Reshaping a minibinder along a strand of KdgR

An arginine sits just past the end of a short, mostly hydrophobic strand in KdgR, a transcriptional regulator from Planctomycetaceae. Its side chain offers a binder both a positive charge and a long stem to lean against. That strand and the neighbouring loops were the site for a 65-residue minibinder.

The target sequence: MASTTNKTASKSAGGNDARSYSVPAVDKALDVLELLGDAPRGMSLTGIADALGRTKQELFRVLVCLHERGYLVRDEGQFYHLSTKLFEIGSRHPSTQTLVARAMPHMERLTGQLGESCHLTMVVQKRMLVVARIEADSDVVLTVRVGASFPLHTRTSGLVGLAYQSDHRRQEYWNQTDETPETIAACEERLASIREQGHAVADSATVIGARDCATPILGSGSSLLGVLCVSYVQRVGDPVERPDIIEAVVESARAISAEYGPVPAGDEADLVIHD

The starting binder: MKLSDLFILRIRFYLSEDDPNRYVTVTVERKGDDVIIKYRPSNGNPPSEEEIEQAIAYALSLISR

This is the structural model for those sequences.
């Protein structure tokens, strides 16, 4: 029987001018919510304090507040869990609802056609966010956790997301990273290639013998709505290149784009998310 | 940045060439430096501990370092 290893989170403090605008109680509350998002069995006050590097005294009133406001529930073992409150609030995000609703039938068809899982991501606050997935029914399944978030330049779908950002937004992105100028230049060449070919394929960083194929979903004016990705295993007898997967993913992304149609009677401003 | 928070690997590991209903499903998640492993035998005749260990070892062999 394999065992799991629990690891106390180690937070590296980043010092910058943004700290001068800190509201400590809000920071603590948000840290608690985010921590509990990764703790499906919940956590005790002591466990939360240890994970965040804070005292129980600092956190007690924050936890009481979050519980009283309905963000946490407390079980009989004195463990705190997320309630459904964040889901209720988040489900009202209109551009995500629209993209997922329009994409889902095409994603189901894509997975049914290929026998491979697919997932849908959006660029949010300089990160990729997984907003939907369809899991294949096969003996080997690569899938993703909905709600997972990652830096743009670290995954295939993120590279596509970054490739379709403006020059200004890409510069802002790089400025908040610790990447060397040499790494940035190499990545920018790859981003240009992605823009030229309209998709990206790369070996999985996680699973040996697996690959990811990602393509942008574009709206009017070539604005990026999201990124569609298929994760697949290279099986014995498969051709080295998989133009069938690339074509299917690109076609599906175009079909999703078509759900938006021409500029609607309401203008595009009703759908813009402020930075 | 943690590499593994995105992917979940699920593998159906067949225990017999002759019985497609006898298998162990192994699920592997990497979360930061941690690897979480779950397994679920198929219904019916339970696998031995050795068969479960083989299924888990195979699943882990597919994970990049």
């Amino acid at each position: 029987m394999a065992s799991t290893t629990n690891k106390t989170a180690s937070k590296s403090a980043g010092g910058n001018d943004a700290r001068s605008y800190s509201v400590p109680a809000v920071d603590k509350a948000l840290d608690v919510l985010e921590l509990l998002g990764d703790a499906p069995r919940g956590m005790s006050l002591t466990g939360i304090a240890d994970a965040l590097g804070r005292t129980k005294q600092e956190l007690f009133r924050v936890l009481v507040c979050l519980h009283e406001r309905g963000y946490l529930v407390r079980d009989e073992g004195q463990f705190y869990h997320l309630s459904t409150k964040l889901f209720e609030i988040g489900s009202r995000h209109p551009s995500t609802q629209t993209l997922v609703a329009r994409a889902m039938p095409h994603m189901e068809r894509l997975t049914g056609q290929l026998g491979e899982s697919c997932h849908l991501t959006m660029v949010v606050q300089k990160r990729m966010l997984v907003v939907a997935r369809i899991e294949a029914d096969s003996d080997v399944v690569l899938t993703v956790r909905v709600g997972a978030s990652f830096p743009l330049h670290t995954r295939t779908s993120g590279l596509v997301g970054l490739a379709y950002q403006s020059d200004h937004r890409r510069q802002e992105y790089w400025n908040q990273t610790d990447e060397t100028p040499e790494t940035i230049a190499a990545c920018e060449e790859r981003l240009a290639s992605i823009r030229e070919q309209g998709h990206a394929v790369a070996d999985s960083a996680t699973v040996i013998g697996a690959r990811d194929c990602a393509t942008p979903i574009l709206g009017s004016g070539s604005s990026l709505l999201g990124v569609l990705c298929v994760s697949y295993v290279q099986r014995v007898g498969d051709p080295v290149e998989r133009p069938d997967i690339i074509e299917a993913v690109v076609e599906s992304a175009r079909a999703i784009s078509a759900e938006y149609g021409p500029v609607p009677a309401g203008d595009e401003a009703d759908l813009v998310i402020h930075d | 940045m943690k590499l593994s928070d995105l992917f979940i690997l699920r593998i159906r590991f067949y225990l017999s060439e002759d019985d497609p209903n006898r298998y162990v499903t192994v699920t592997v998640e990497r979360k930061g430096d941690d690897v979480i492993i779950k397994y679920r035998p198929s219904n019916g005749n339970p696998p031995s501990e050795e068969e479960i260990e083989q299924a888990i070892a195979y699943a882990l062999s597919l994970i990049s370092r």

All structures and binding effects described here came from computation, not from measurement. Residue numbers above 65 always belong to the target, and lower ones belong to the binder unless stated otherwise.

The arginine is R145. In the starting model, the binder's first strand ran alongside the target's, with backbone hydrogen bonds from L6 to R145, I8 to T143, R10 to V141 and R12 to D139. Salt bridges joined R10 to E135, R12 to D139 and E29 to R145, while L62 and S64 bonded to the loop carrying T206 and I208. A script chose the mutations, and each mutant was built from the running best and compared with it.

The first mutant was L6G, and predicted affinity rose. In the first strand, leucine had packed against V144, F150 and R155. Glycine gave all that up but kept the backbone hydrogen bond to R145. Nearby, D5 traded its backbone bond with R145 for a salt bridge, and F7 came away from T206. Removing hydrophobic contact usually costs something, so perhaps the leucine was crowded, or glycine let the strand settle more comfortably. L6G became the running best.

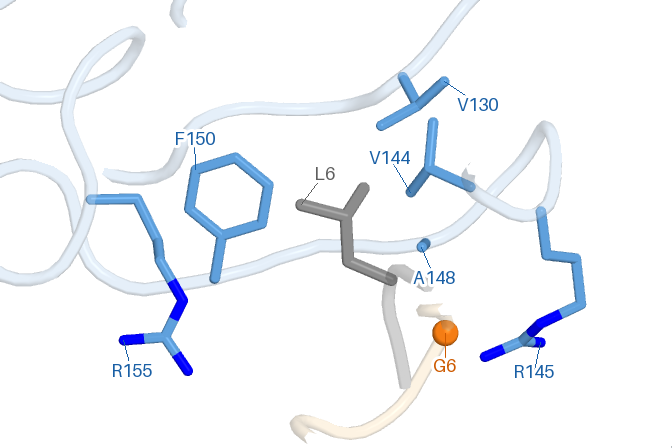
L6G near the target's V144, R145, F150 and R155, with the old side chain gray, the new one orange and target residues blue. These views use one predicted model apiece and draw its polar contacts as dashes; some don't hold up in repeat predictions, and the text doesn't count them.

With K2M+R10Y+D34N+I36L, predicted affinity fell sharply, and the binder could no longer be placed reliably. K2 had only grazed the target, and D34 and I36 had no lasting contact. R10, however, had paired with E135 and packed against V141. Tyrosine cannot form that salt bridge, which makes R10Y the natural suspect, though the other mutations may have contributed.

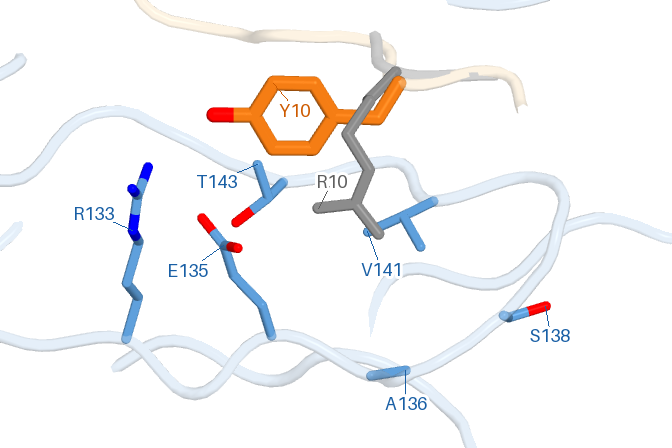
R10Y with the target's R133, E135, V141 and T143.

The modelled interface deteriorated with L3R+L9F+R10K+G32S. Lysine at position 10 kept the salt bridge to E135 and the backbone bond to V141, but lost arginine's packing on both. R3 gave up leucine's contact with T206, and D5 lost its salt bridge. F9 gained packing against V140, L142 and V207, while S32 stayed clear of the target. The losses apparently outweighed the gains, though no single mutation could be blamed.

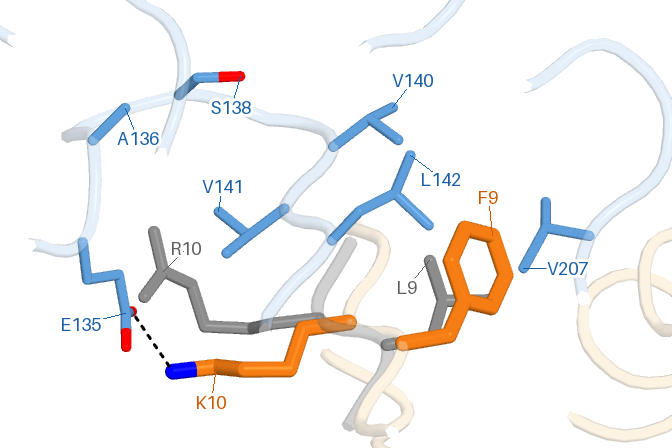
R10K and L9F beside the target's E135, V140, V141, L142 and V207.

R10N, on its own, lowered predicted affinity. Asparagine kept the backbone bond to V141 and could hydrogen bond to E135, but the salt bridge and the packing were gone. Together with the lysine mutant, this suggested that the position benefits from both arginine's charge and its long, flat-tipped shape.

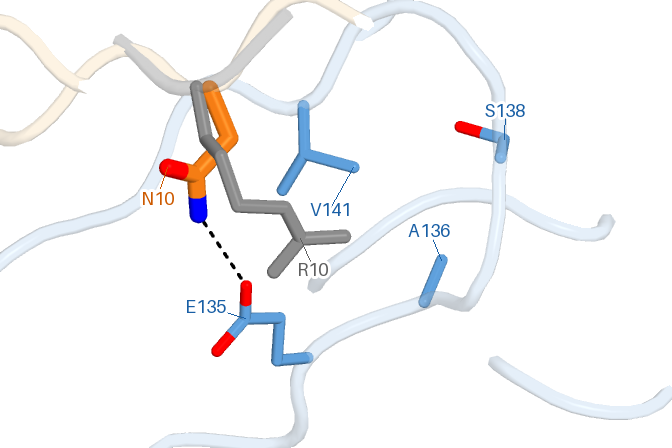
R10N with the target's E135, A136, S138 and V141.

Next came K2F+D5E+R12Y+Y14R, and the modelled interface got worse. Swapping the residues at 12 and 14 preserved the backbone bond and packing between position 12 and D139, but removed the salt bridge, and R14 failed to replace tyrosine's contacts with that aspartate. E5 lost touch with R145. F2 packed against I208, while L62 and S64 lost their backbone bonds to the same loop. The weaker hold on D139 was one plausible cause among several.

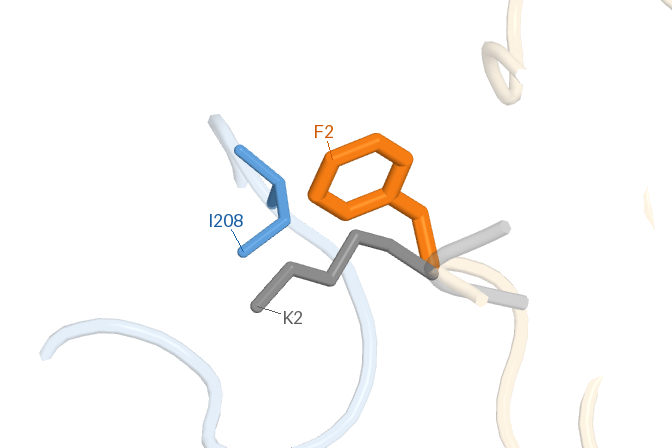
K2F near the target's I208, with the old binder laid onto the new pose.

Predicted affinity also fell for I8Q+D33E+D34L+L62W, which docked differently. I8 had bonded to the backbone of T143 and packed on T143 and R145, whereas Q8 made no stable contact. L34, in the third strand, took over the T143 bond, and E33 paired with R155. W62 spread across V140, L142, V207 and V233. These new contacts belonged to another arrangement altogether, and they did not appear to make up for the one abandoned.

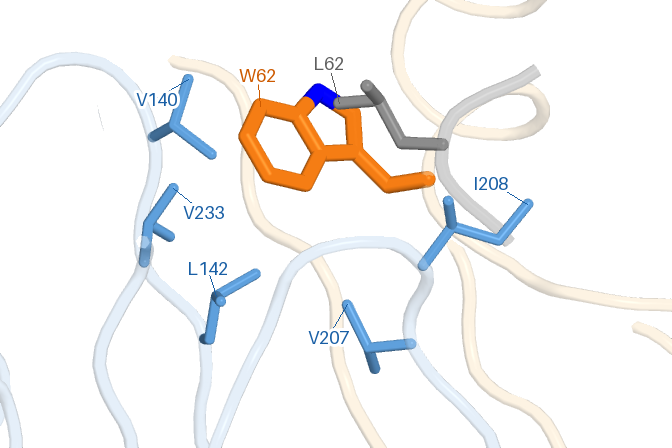
L62W among the target's V140, L142, V207, I208 and V233.

Tried alone, L9F left predicted affinity about where it was. Leucine had only brushed V140 and V141, and the larger ring packed against V140 and V207. The extra hydrophobic contact brought no clear benefit, and the result suggested that L9F alone had not caused the earlier decline.

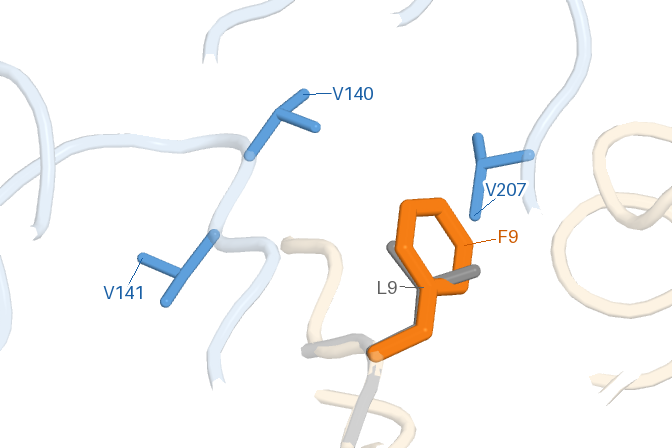
L9F beside the target's V140, V141 and V207.

K2L made no real difference to the modelled interface. In the binder's opening loop, lysine had skimmed A205 and T206, and leucine did much the same with T206, V207 and I208. A side chain so lightly engaged probably has little to gain from becoming hydrophobic.

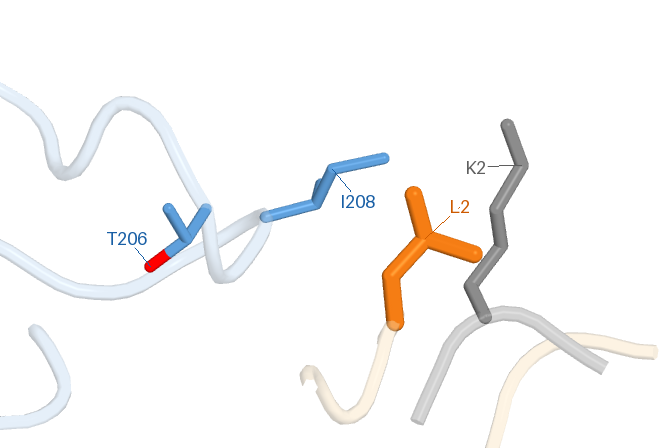
K2L near the target's T206 and I208, with the old binder laid onto the new pose.

For D34E, predicted affinity held roughly steady. The longer acid in the third strand made only faint contact with the target's N6 and T8, near the start of that chain and outside the main site. The binder's D5 lost its salt bridge to R145 with no evident penalty.

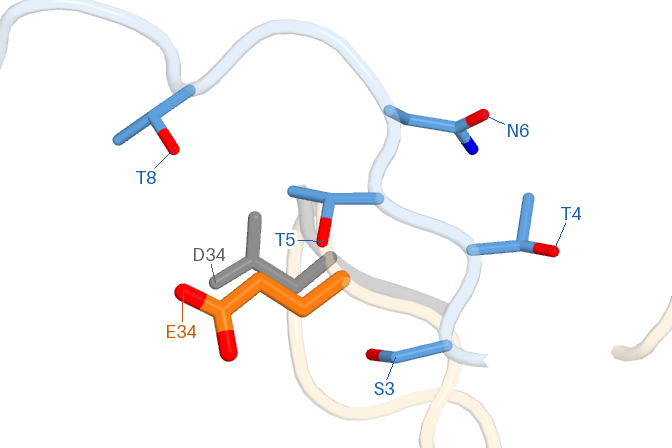
D34E near the target's T4, T5, N6 and T8.

K2Y neither raised nor lowered predicted affinity appreciably. Like phenylalanine before it, tyrosine packed on I208, and again the backbone bonds from L62 to I208 and S64 to T206 disappeared. S4 also shifted from R155 to T206. An aromatic ring here seemed to compete with the binder's far end for the same loop, exchanging one grip for another.

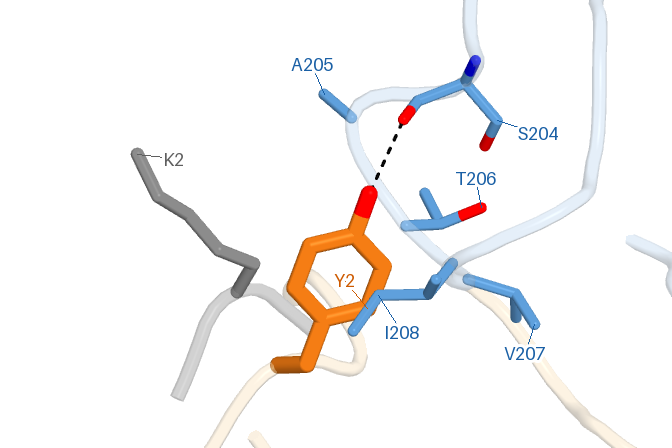
K2Y against the target's loop from S204 to I208.

The modelled interface was about as good with I36N as without it. Neither side chain at this third-strand position held on to the target. Elsewhere, S4 and F7 gained packing on T206, while the S4 bond to R155, the D5 salt bridge and the L62 bond to I208 were lost. These peripheral contacts seemed able to come and go cheaply.

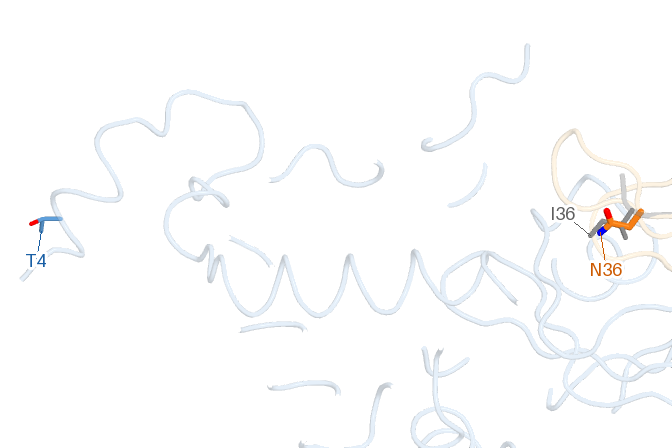
I36N with the target's T4.

D5T+L9G+L62M+I63M brought a steep fall in predicted affinity and left no trustworthy docking model. D5 had paired with R145 and L62 had bonded to I208, but the previous mutant had tolerated losing both contacts. L9 and I63 had scarcely met the target, so the contacts did not explain the collapse. Glycine in the middle of the pairing strand may have destabilized it, though that mutation was not tested alone.

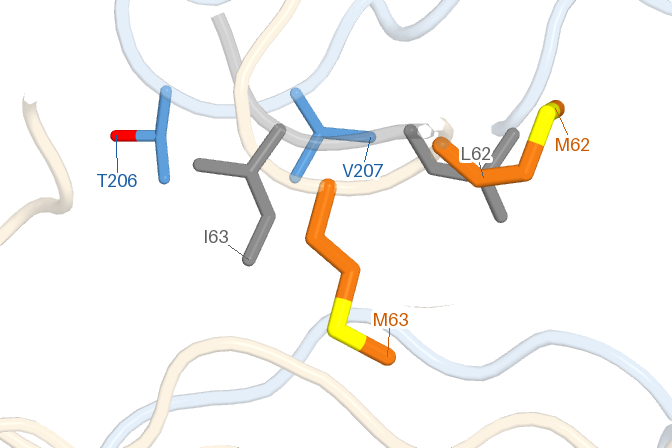
L62M and I63M near the target's T206 and V207, with the mutant laid onto the earlier design's pose.

With K31F, the modelled interface improved. In the running best, this second-strand lysine had no persistent contact with the target. Phenylalanine packed against the target's P40 and R145, the binder's I36 joined it on that proline, and R30 gained a backbone hydrogen bond to R145. A proline ring and an arginine's stem are good surfaces for an aromatic group, and removing a positive charge beside R145 may also have helped. K31F was carried forward.

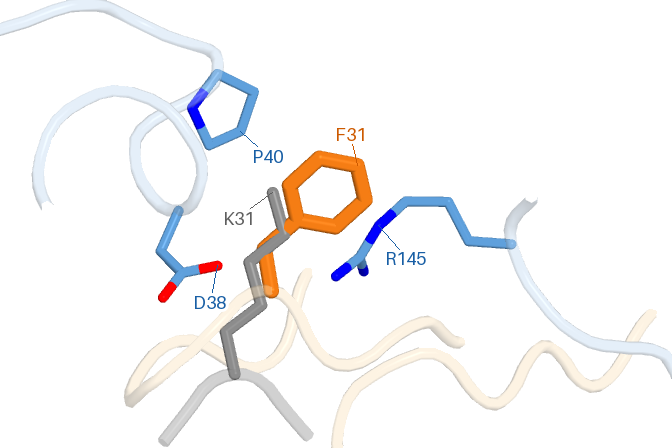
K31F beside the target's D38, P40 and R145.

I11V raised predicted affinity. Isoleucine had packed on V140, while valine, one carbon smaller, only brushed V140 and D139. The gains appeared elsewhere: R10 hydrogen bonded to the backbone of S138, L62 packed on V140, and F31 reached the target's D38. Valine suits a strand well, and its smaller size may have let the surrounding residues sit closer. I11V joined the running best.

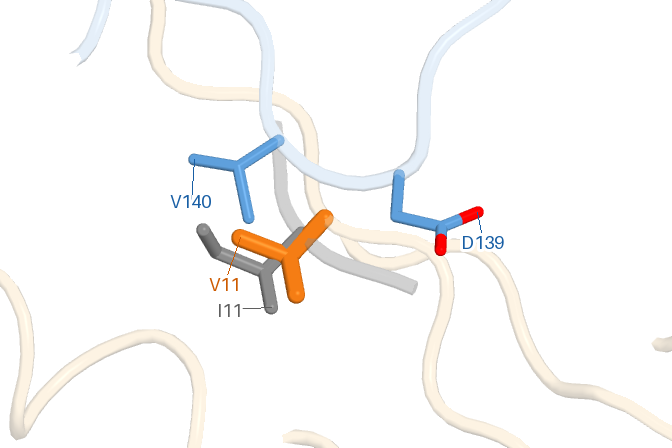
I11V next to the target's D139 and V140.

Predicted affinity rose again with F7E+R30Q+L62F+I63L. F7 had packed on L142, V144 and R155, whereas E7 kept only L142 and added a hydrogen bond to T206. Q30 retained the backbone bond to R145 while removing a positive charge. F62, in the helix, still packed on V140 and recovered the backbone bond to I208, and L63 remained marginal. S64 gained packing on T206 as L3 lost it, and D5 gained a backbone bond to R155. A better fit to the T206 loop or less repulsion from the target's arginines could account for the gain, but no mutation was isolated. All four were kept.

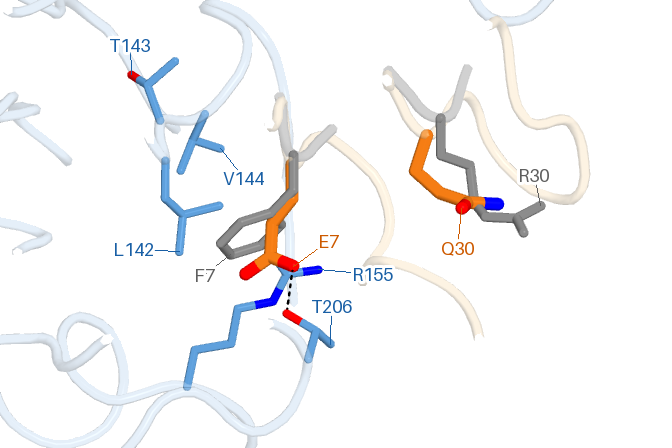
F7E and R30Q with the target's L142, T143, V144, R155 and T206.

N21S had essentially no effect on predicted affinity. This loop position made no lasting contact with the target as either asparagine or serine, so exchanging one small polar group for another had little to act on.

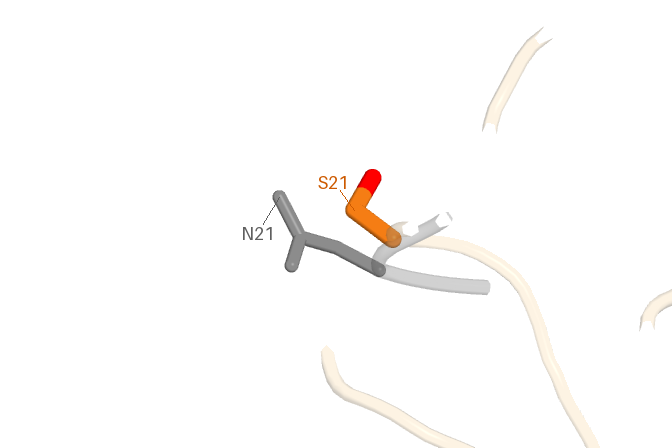
N21S, with no target residue close enough to draw.

After Y14F, the modelled interface was much the same. Phenylalanine kept the packing against D139 and lost the hydrogen bond. The tyrosine hydroxyl therefore seemed dispensable, perhaps because R12 already gave that aspartate a polar partner.

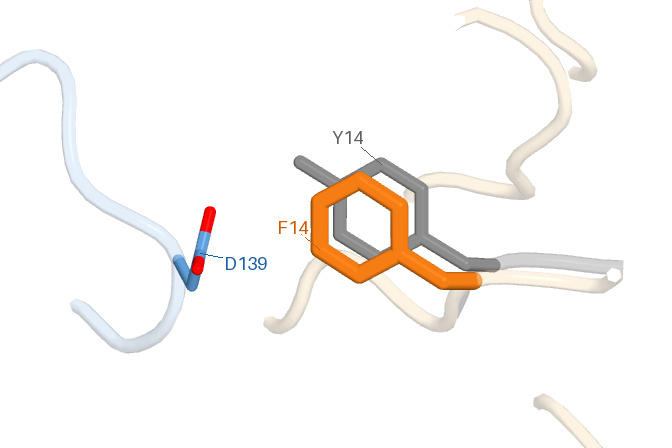
Y14F beside the target's D139.

G32S left predicted affinity practically unchanged. Neither residue engaged the target, and the loop between the second and third strands apparently had room for a small side chain.

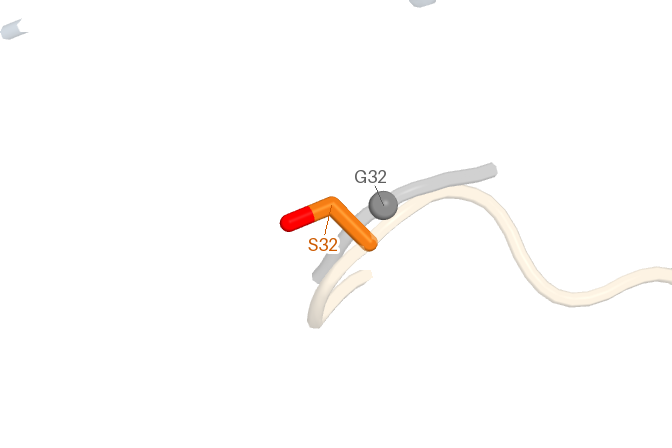
G32S, with no target residue near enough to show.

The best design overall carried L6G+F7E+I11V+R30Q+K31F+L62F+I63L. Its predicted affinity was far above that of the starting binder, and its interface was modelled with confidence.

Its sequence: MKLSDGEILRVRFYLSEDDPNRYVTVTVEQFGDDVIIKYRPSNGNPPSEEEIEQAIAYALSFLSR

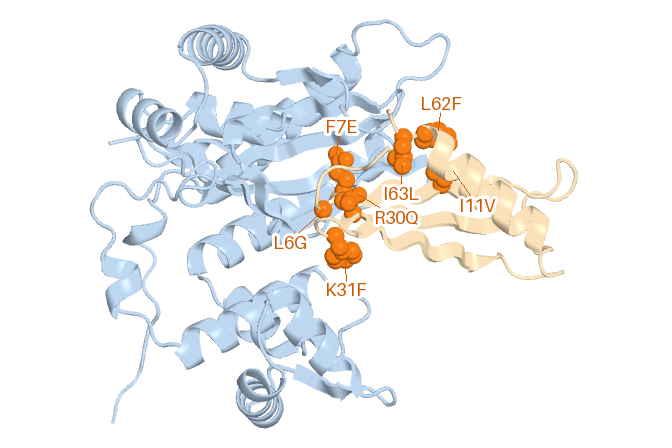
The final complex, with the target pale blue, the binder pale orange and the side chains that differ from the start as orange spheres.

The predictions favor a binder that pairs a strand with the target from D139 to R145, through the backbone of positions 6, 8, 10 and 12. At the acidic end, they favor arginine at 10 for E135, with arginine at 12 reaching D137 and D139 and an aromatic ring at 14. Around R145, the best model used isoleucine at 8, acids at 5 and 29, and phenylalanine at 31, which also covered the target's D38 and P40. Smaller residues did better in two places, glycine over leucine at 6 and valine over isoleucine at 11. F62 covered V140, and E7 and S64 bonded to T206, though their separate contributions remained unknown.

The clearest thing to avoid, by these predictions, is giving up R10. Mutants that included glutamine at 8, glycine at 9 or a swap of residues 12 and 14 also fared poorly, always alongside other mutations. Added bulk at 2 or 9 bought no clear gain, so the models favor a well-seated strand with matching charges and an aromatic contact beside R145 over simply adding hydrophobic surface.